# Tuning a nanobody against a TlpA family disulfide reductase

A tryptophan sits immediately before the Cys-Pro-Pro-Cys motif of this target, a TlpA family protein disulfide reductase from Telmatospirillum. Its ring, with the neighbouring loops and helices, forms the site our nanobody (VHH) addresses.

Target sequence: MTARWKRTLLAASLLLAAGAMPAAGPVAAAEPRTLPAITFLDRDGHTVTLDAFKGKVVILDFWATWCPPCREEFPQLDAMQGHLSEKGVVVVAVSVDRGGLKAVDRFFAETHVKNLDKYYDVSGASAHSLGIDGLPTTLVLDRQGREAARYVGYISWSSPETVALLQRLLAGG

Starting nanobody: DVQLQASGGGSVQAGGSLRLSCVASQNIFSTYNVGWYRQVPGSQRERVALIMHDRIIYAGSVEGRFTISRDNAKNSIYLQMNNLKPEDSAVYYCRAIYYRDYWGQGTQVTVSS

Modelled complex:
Amino acid sequence: MTARWKRTLLAASLLLAAGAMPAAGPVAAAEPRTLPAITFLDRDGHTVTLDAFKGKVVILDFWATWCPPCREEFPQLDAMQGHLSEKGVVVVAVSVDRGGLKAVDRFFAETHVKNLDKYYDVSGASAHSLGIDGLPTTLVLDRQGREAARYVGYISWSSPETVALLQRLLAGG
Amino acid sequence: DVQLQASGGGSVQAGGSLRLSCVASQNIFSTYNVGWYRQVPGSQRERVALIMHDRIIYAGSVEGRFTISRDNAKNSIYLQMNNLKPEDSAVYYCRAIYYRDYWGQGTQVTVSS
Repeated sequence: MTARWKRTLLAASLLLAAGAMPAAGPVAAAEPRTLPAITFLDRDGHTVTLDAFKGKVVILDFWATWCPPCREEFPQLDAMQGHLSEKGVVVVAVSVDRGGLKAVDRFFAETHVKNLDKYYDVSGASAHSLGIDGLPTTLVLDRQGREAARYVGYISWSSPETVALLQRLLAGG
Repeated sequence: DVQLQASGGGSVQAGGSLRLSCVASQNIFSTYNVGWYRQVPGSQRERVALIMHDRIIYAGSVEGRFTISRDNAKNSIYLQMNNLKPEDSAVYYCRAIYYRDYWGQGTQVTVSS
């Protein structure tokens, strides 16, 4: 009776649990999709649009400091930005915390984030416009800013599927 | 391993009420993101009601008529549906987003004029 629940609990602490669900796998679009216009703020409080990142492969991550799987994923995103920036990949992590930049600053200091820039949208309107109903949700954008994949929930960015996707988008550019 | 079971659907006349329930096999509705969606055959699923941490969001077409609630002690979420219209007829699905994206099996709601 409880044996399957024990495996489920183990899977909940890791990406891609064997035997239960491939829910953490990529949801690849058949063709890249144009996104609606969105805005968010940078560390200086200036408005940012996705046009700022055209020419790069973008990992657009929506998160919050109160979201446990977001917090668990964040070291991967920080390391990824450090290793892949020279290859034309940018990680754009947009917080939806109501505390705005103050909440993000505190989290970065507490967790020693080194490579990621700070972005935020207190209203959550950017996430809403993209149809994002939960956190974390991550979109992978091609060099033209089109959505090539969408991931709902925690994922490992070192998985063969995500590595292959990033390599394809970098090569296509 | 995690299962969501939706229930409480049925047939009702326009103007009537139904209450949908969704029970989780584990305590995941204390998570940050839970909601109800609906689907008419041939269309994409649409969001009906969402609880995201400290925010509740409703589709414009149901605002004022539907109420989402959560009972963490019972591992359940609910959708109270009042003043039902024929346009509300659909299969209703519960959803939870935590480490993974979890969906219920759905429950049919049919509103006759």

Numbering runs sequentially along each chain, without an antibody scheme. All structures and binding changes here are computed, and none is measured.

At the start, the binder's Tyr37, Arg47, Leu50, Met52 and Arg95 surround target Asp133. CDR2 reaches target Trp66 and Arg98, while CDR3 lies against target Pro69, Glu72, Val152 and Tyr154.

## Thr31Ser, Met52Trp, His53Asp and Ile97Val

Think of serine in place of Thr31, tryptophan in place of Met52, aspartate in place of His53 and valine in place of Ile97 as a predicted upgrade to binding. In CDR2, Met52 meets only target Asp133, whereas Trp52 also reaches Val96, Ala127, His128 and Leu135. Asp53 adds a hydrogen bond to target Trp66, which Ser31 grazes, and Val97 trades target Asp133 for Leu135.

The broad indole plausibly fills unused space, but the pose shifts and no substitution is isolated. All four enter the running best.

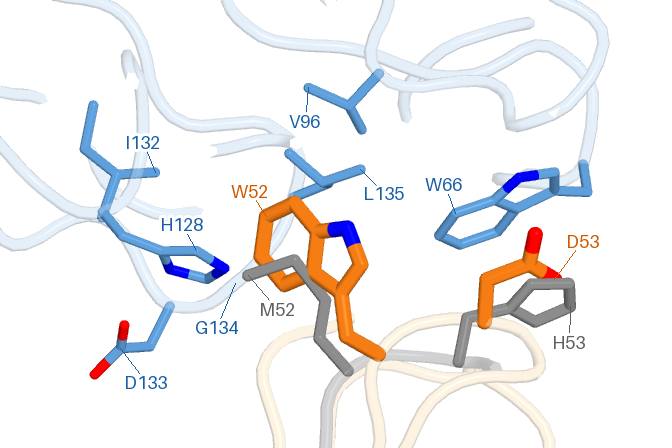
Trp52 and Asp53 near target Trp66, His128 and Asp133, with old side chains gray, new ones orange and target residues blue. These views use one predicted model apiece and draw its polar contacts as dashes; the description keeps to bonds found in a majority of the models.

## Ile57Thr, Tyr98Phe, Tyr99Ala and Arg100Asn

With threonine in place of Ile57, phenylalanine in place of Tyr98, alanine in place of Tyr99 and asparagine in place of Arg100, predicted binding weakens sharply. No reliable pose emerges. In the running best, Tyr99 covers target Pro69 and Tyr154 and hydrogen-bonds to Glu72. Alanine offers neither ring nor hydroxyl, making it my main suspect.

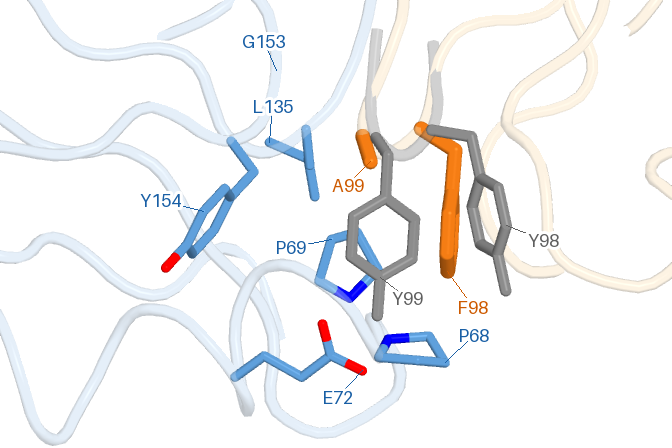
The Ala99 and Phe98 substitutions near target Pro68, Pro69, Glu72 and Tyr154.

## Tyr32Ile, Arg55Val, Val97Leu and Tyr98Leu

Here the binder carries isoleucine in place of Tyr32, valine in place of Arg55 and leucine in place of both Val97 and Tyr98, and is predicted to fall far behind the running best. Its placement is uncertain. The two tyrosines normally rest on target Trp66 and the Pro68–Pro69 pair, surfaces that suit flat rings. Arg55's hydrogen bonds to the target backbone at Val122 and Ser123 are also beyond valine's side chain.

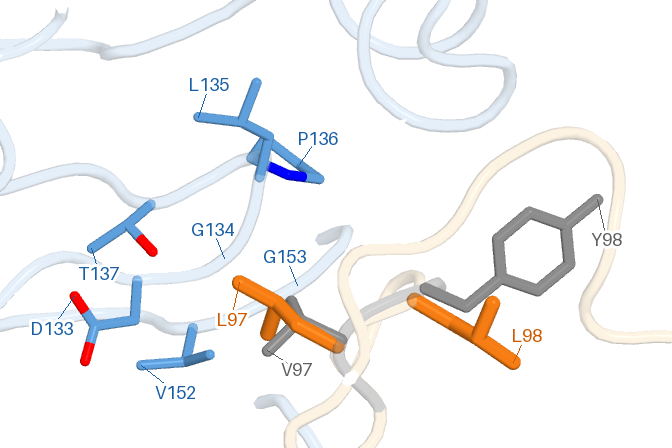
Leu97 and Leu98 laid onto the earlier pose, near target Gly134, Leu135 and Val152.

## Asn33Ile and Asp53Phe

Relative to the running best, isoleucine in place of Asn33 and phenylalanine in place of Asp53 greatly weaken the modelled association, leaving no trustworthy pose. Both original residues contact target Trp66, with Asp53 hydrogen-bonding to it. Larger nonpolar groups may crowd this spot while removing its polar partners.

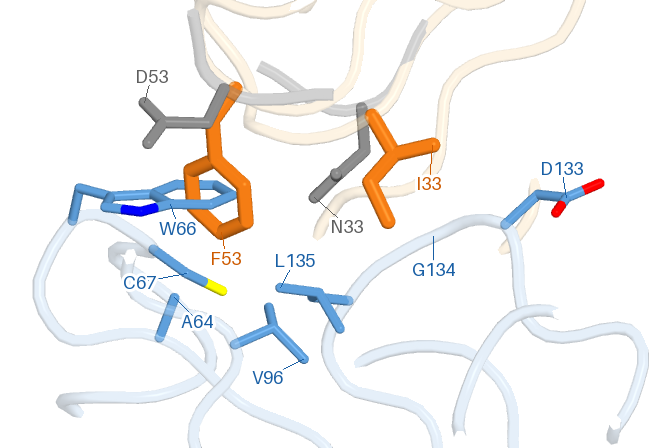
Ile33 and Phe53 laid onto the earlier pose, beside target Trp66, Gly134 and Leu135.

## Ile57Phe

As far as predicted binding goes, phenylalanine in place of Ile57 is beneficial. Ile57 packs against target His128, while Phe57 only brushes His128 and Ser123, so its own contacts hardly explain the gain.

The effect may be indirect: Trp52 gains target Trp66 and Gly124, and Arg47 settles against target Asp133, although Asp53 loses its hydrogen bond. Phe57 joins the running best.

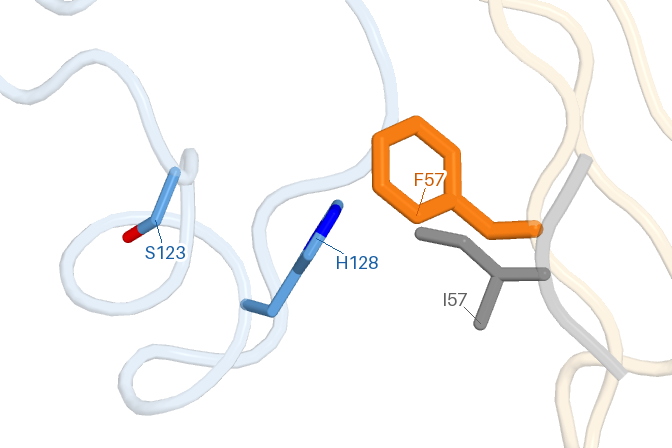
Phenylalanine in place of Ile57, beside target Ser123 and His128.

## Asp53Tyr, Arg95Trp, Val97Ile and Tyr99Gly

Think of tyrosine in place of Asp53, tryptophan in place of Arg95, isoleucine in place of Val97 and glycine in place of Tyr99 as a major predicted downgrade. The complex cannot be modelled confidently. Glycine removes the ring on target Pro69 and loosens a backbone that pairs with target Tyr154. The added bulk near target Trp66 and Asp133 could hurt too.

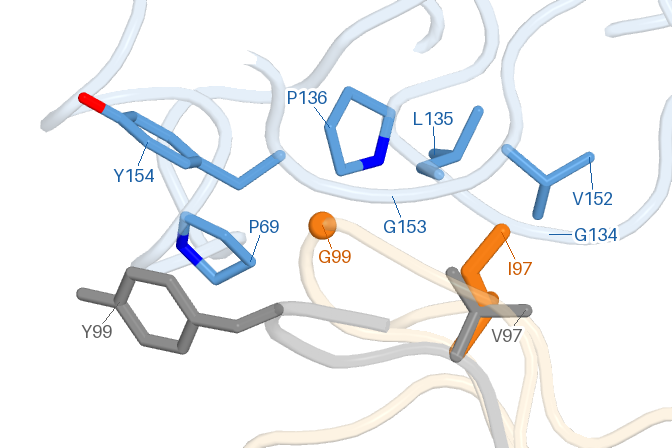
Gly99 and Ile97 laid onto the earlier pose, near target Pro69, Val152 and Tyr154.

## Ser31Thr and Asn33Asp

With threonine in place of Ser31 and aspartate in place of Asn33, computed binding drops steeply. Thr31 makes only glancing contacts. Asp33 keeps asparagine's hydrogen bond to the backbone of target Leu135 but loses the packing on that residue and Trp66, and binder Tyr98 leaves target Pro68. The likelier problem is placing a charge against a largely nonpolar patch near acidic target Asp133.

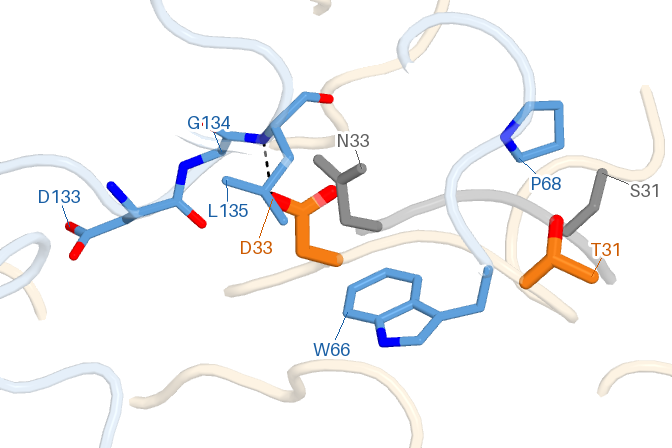
The Asp33 and Thr31 substitutions near target Trp66, Gly134 and Leu135.

## Asp53Gln, Asp54Ala, Tyr99Thr and Asp101Tyr

This binder carries glutamine in place of Asp53, alanine in place of Asp54, threonine in place of Tyr99 and tyrosine in place of Asp101, and is expected to underperform the running best badly. No dependable pose is found. Alanine cannot form Asp54's salt bridge with target Arg98, and threonine is probably too short to span target Pro69, Glu72 and Tyr154.

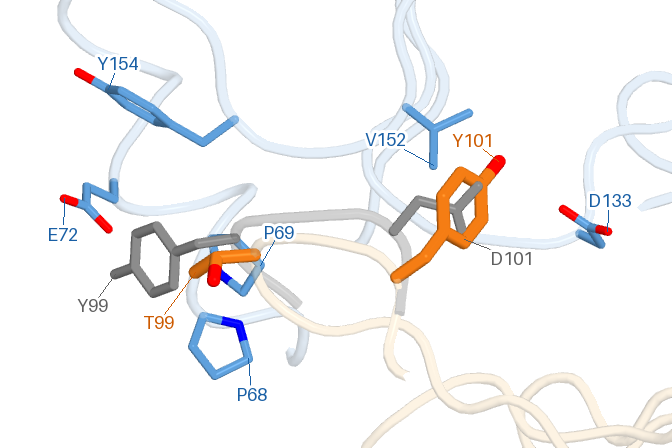
The Thr99 and Tyr101 substitutions near target Pro69, Glu72, Val152 and Tyr154.

## Phe57Thr

Relative to the running best, threonine in place of Phe57 weakens the predicted association. The light contacts with target Ser123 and His128 vanish, and Trp52 loses target Gly124. That fits the idea that the phenyl ring helps seat Trp52.

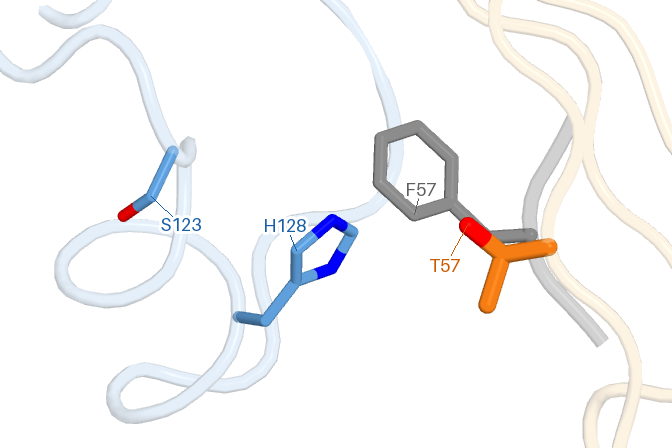
Threonine in place of Phe57, near target Ser123 and His128.

## Asp53Trp and Tyr99Leu

For modelled binding, tryptophan in place of Asp53 and leucine in place of Tyr99 are highly detrimental. The pose becomes unreliable. Leucine is hydrophobic but cannot make tyrosine's hydrogen bond to target Glu72, and an indole may not fit where Asp53 meets target Trp66. Either could be responsible.

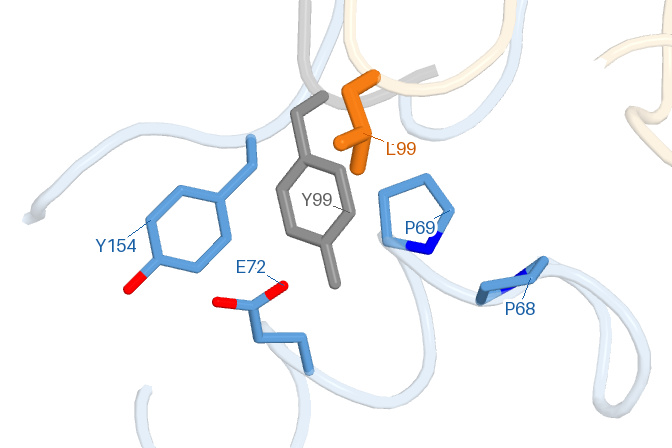
Leucine in place of Tyr99, near target Pro69, Glu72 and Tyr154.

## Val34Met and Tyr98Phe

Think of methionine in place of Val34 and phenylalanine in place of Tyr98 as a predicted step up in binding. Position 34 has no lasting target contact either way, and Phe98 covers target Pro68 and Pro69 just as tyrosine does, so the hydroxyl looks dispensable. The contacts leave the gain unexplained, though Met34 might improve the nanobody's internal packing. Both carry forward.

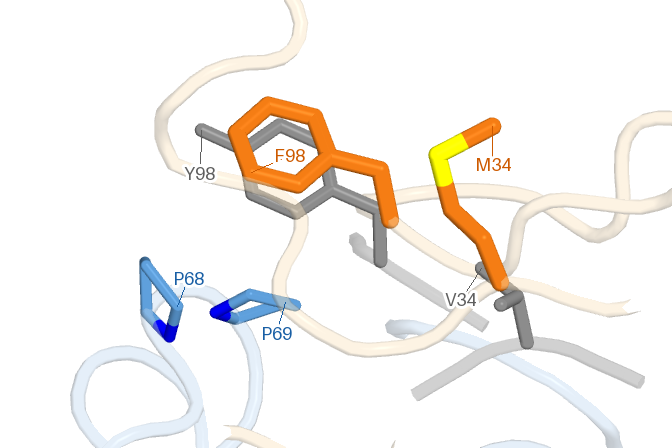
The Phe98 and Met34 substitutions, with target Pro68 and Pro69.

## Phe57Leu

With leucine in place of Phe57, predicted binding weakens drastically, and no convincing pose remains. In the running best, Phe57 now rests on target His128, and leucine may match that flat ring poorly. Still, isoleucine and threonine both allow a pose in earlier variants, so the contacts do not account for so large a drop.

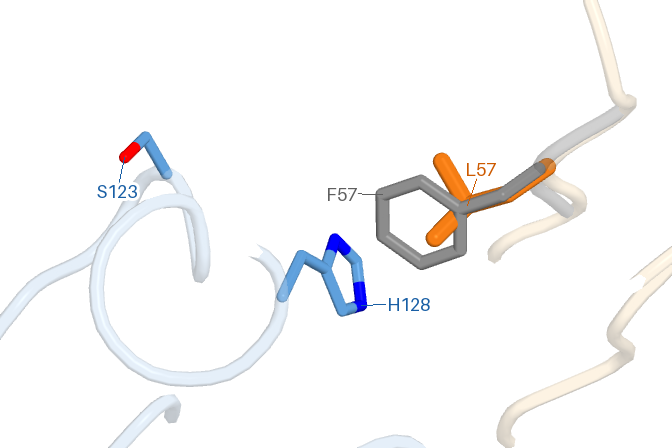
Leu57 laid onto the earlier pose, near target Ser123 and His128.

## Trp52Met

Here the binder carries methionine in place of Trp52 and trails the running best by a wide predicted margin. Methionine keeps target Trp66 and Asp133 but loses Val96, Gly124, His128, Leu135 and the hydrogen bond to Asp133's backbone. The pose shifts, and Arg47 and Phe57 both stop packing on target His128.

This reversion isolates position 52. The indole seems to supply both a broad surface and an NH donor, and methionine has neither.

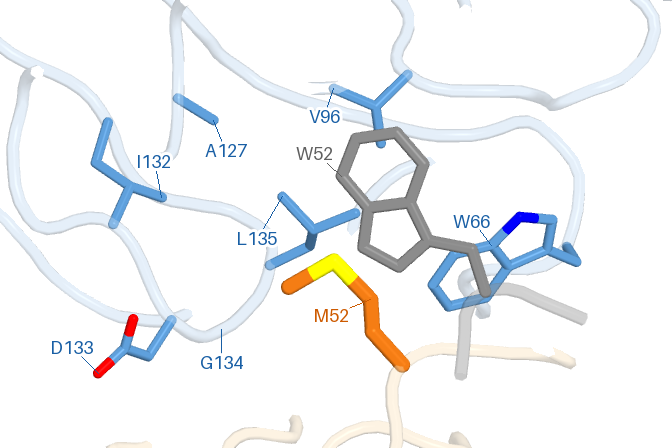
Methionine in place of Trp52, among target Trp66, Val96, Asp133 and Leu135.

## Asp54Glu

Relative to the running best, glutamate in place of Asp54 leaves the computed association about the same. The salt bridge with target Arg98 becomes a faint contact, suggesting that its exact geometry matters little while the charge is kept. Asp54 stays.

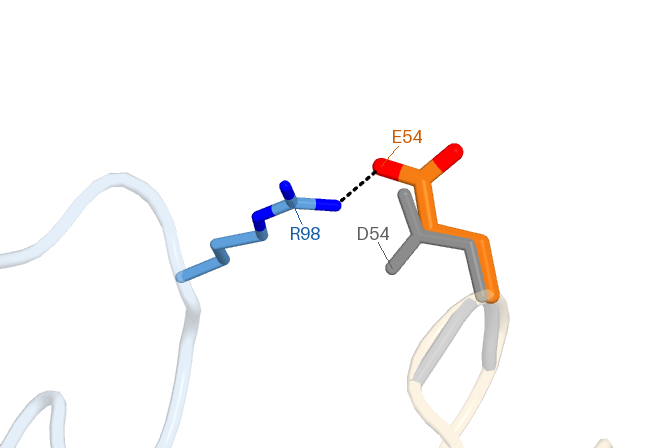
Glutamate in place of Asp54, beside target Arg98.

## Ser30Thr, Tyr32Asp, Leu50Ile and Asp101Trp

For predicted binding, threonine in place of Ser30, aspartate in place of Tyr32, isoleucine in place of Leu50 and tryptophan in place of Asp101 are very damaging. No credible pose results. Aspartate swaps the ring against target Trp66 for a charge, while Ile50 and Trp101 reshape side chains that meet target Asp133 and Val152. Their effects cannot be separated.

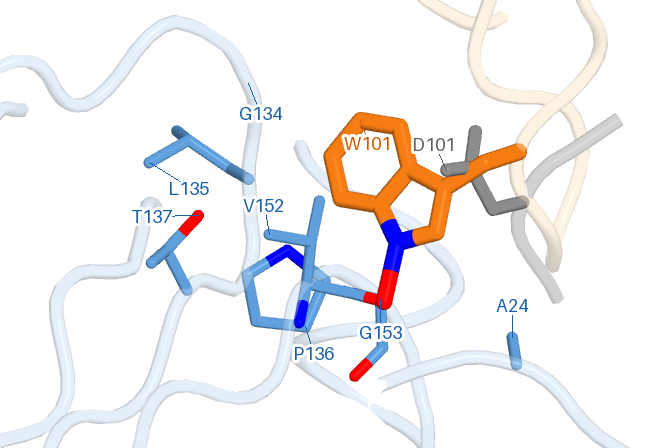
Tryptophan in place of Asp101, near target Pro136, Val152 and Gly153.

## Phe57Tyr and Asp101Glu

Think of tyrosine in place of Phe57 and glutamate in place of Asp101 as a downgrade in modelled binding. Glu101 retains target Val152. Tyr57 hydrogen-bonds to the backbone of target Ser123 but gives up target His128, and Trp52 again loses target Gly124. The new bond may pull the ring from a more useful position, though Glu101 could contribute.

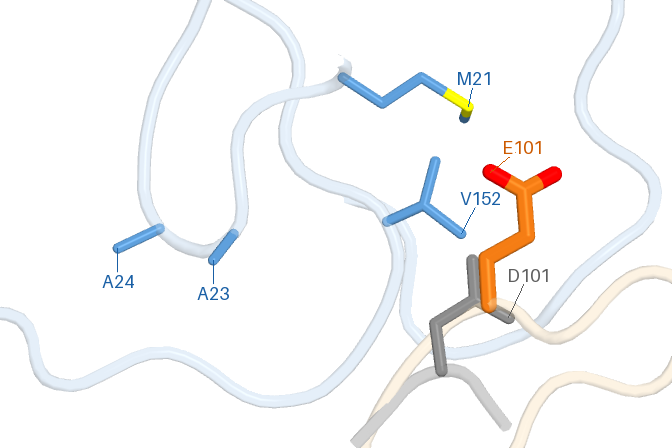
Glutamate in place of Asp101, near target Ala23, Ala24 and Val152.

## Asn33Gln, Asp53Ile, Asp54Tyr and Phe98Asn

With glutamine in place of Asn33, isoleucine in place of Asp53, tyrosine in place of Asp54 and asparagine in place of Phe98, expected binding falls a long way. The model offers no secure placement. The ring over target Pro68 and Pro69 and the charge facing target Arg98 both disappear, and glutamine may overshoot Asn33's hydrogen bond to the target backbone.

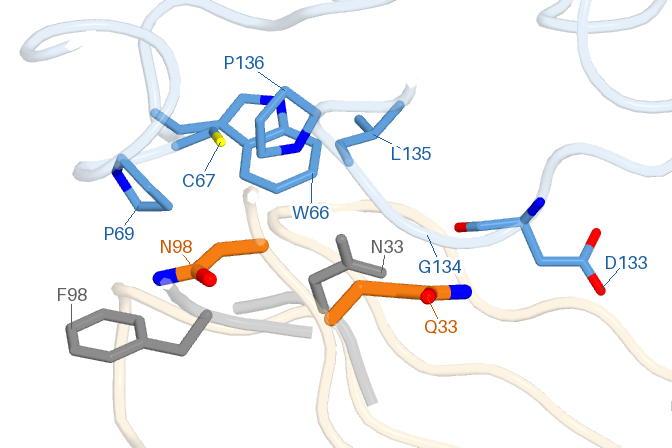
Asn98 and Gln33 laid onto the earlier pose, near target Trp66, Pro69 and Leu135.

## Arg95His and Tyr99Lys

This binder carries histidine in place of Arg95 and lysine in place of Tyr99, and is predicted to do far worse than the running best. Its pose is doubtful. Arg95 only skims the target, so suspicion falls on position 99. Lysine could in principle pair with target Glu72, but has no ring to lay against target Pro69 and Tyr154.

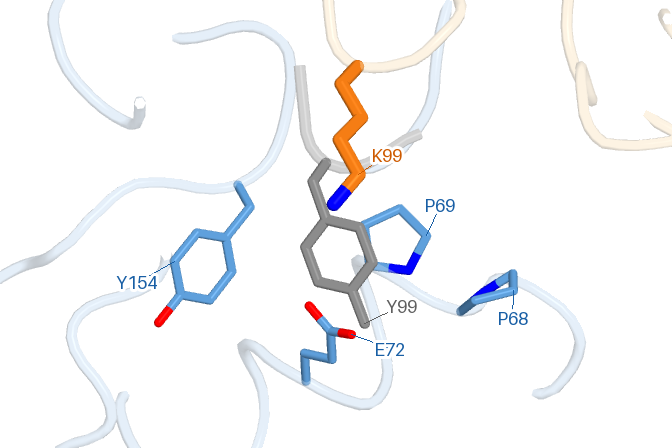
Lysine in place of Tyr99, near target Pro69, Glu72 and Tyr154.

## What this target wants from a binder

The best design overall carries Ser31, Met34, Trp52, Asp53, Phe57, Val97 and Phe98. It is predicted to bind far better than the start, with a confidently modelled interface.

Final nanobody: DVQLQASGGGSVQAGGSLRLSCVASQNIFSSYNMGWYRQVPGSQRERVALIWDDRIFYAGSVEGRFTISRDNAKNSIYLQMNNLKPEDSAVYYCRAVFYRDYWGQGTQVTVSS

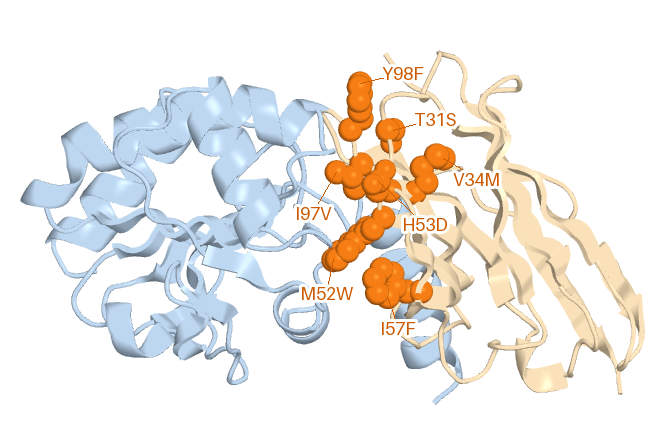
The final complex, with the target pale blue, the binder pale orange and side chains that differ from the start as orange spheres.

The predictions favor aromatic side chains at the main contacts. Single substitutions support Trp52, spanning target Trp66, Val96, His128, Asp133 and Leu135, and Phe57 against target His128. They also favor keeping Tyr32 on target Trp66, a ring at position 98 over the target's prolines, and Tyr99 by target Glu72 and Tyr154, though these are only ever changed alongside other positions.

Around those rings, the favored design keeps framework Tyr37, Arg47 and Leu50 on target Asp133, neutral Asn33 and compact Val97 against target Gly134 and Leu135, and an acid at position 54 facing target Arg98.

The predictions argue against shrinking Trp52 or exchanging Phe57 for leucine or threonine. With less certainty about the individual cause, they also argue against replacing Tyr99, charging position 33 or putting a bulkier residue where Asp53 meets target Trp66.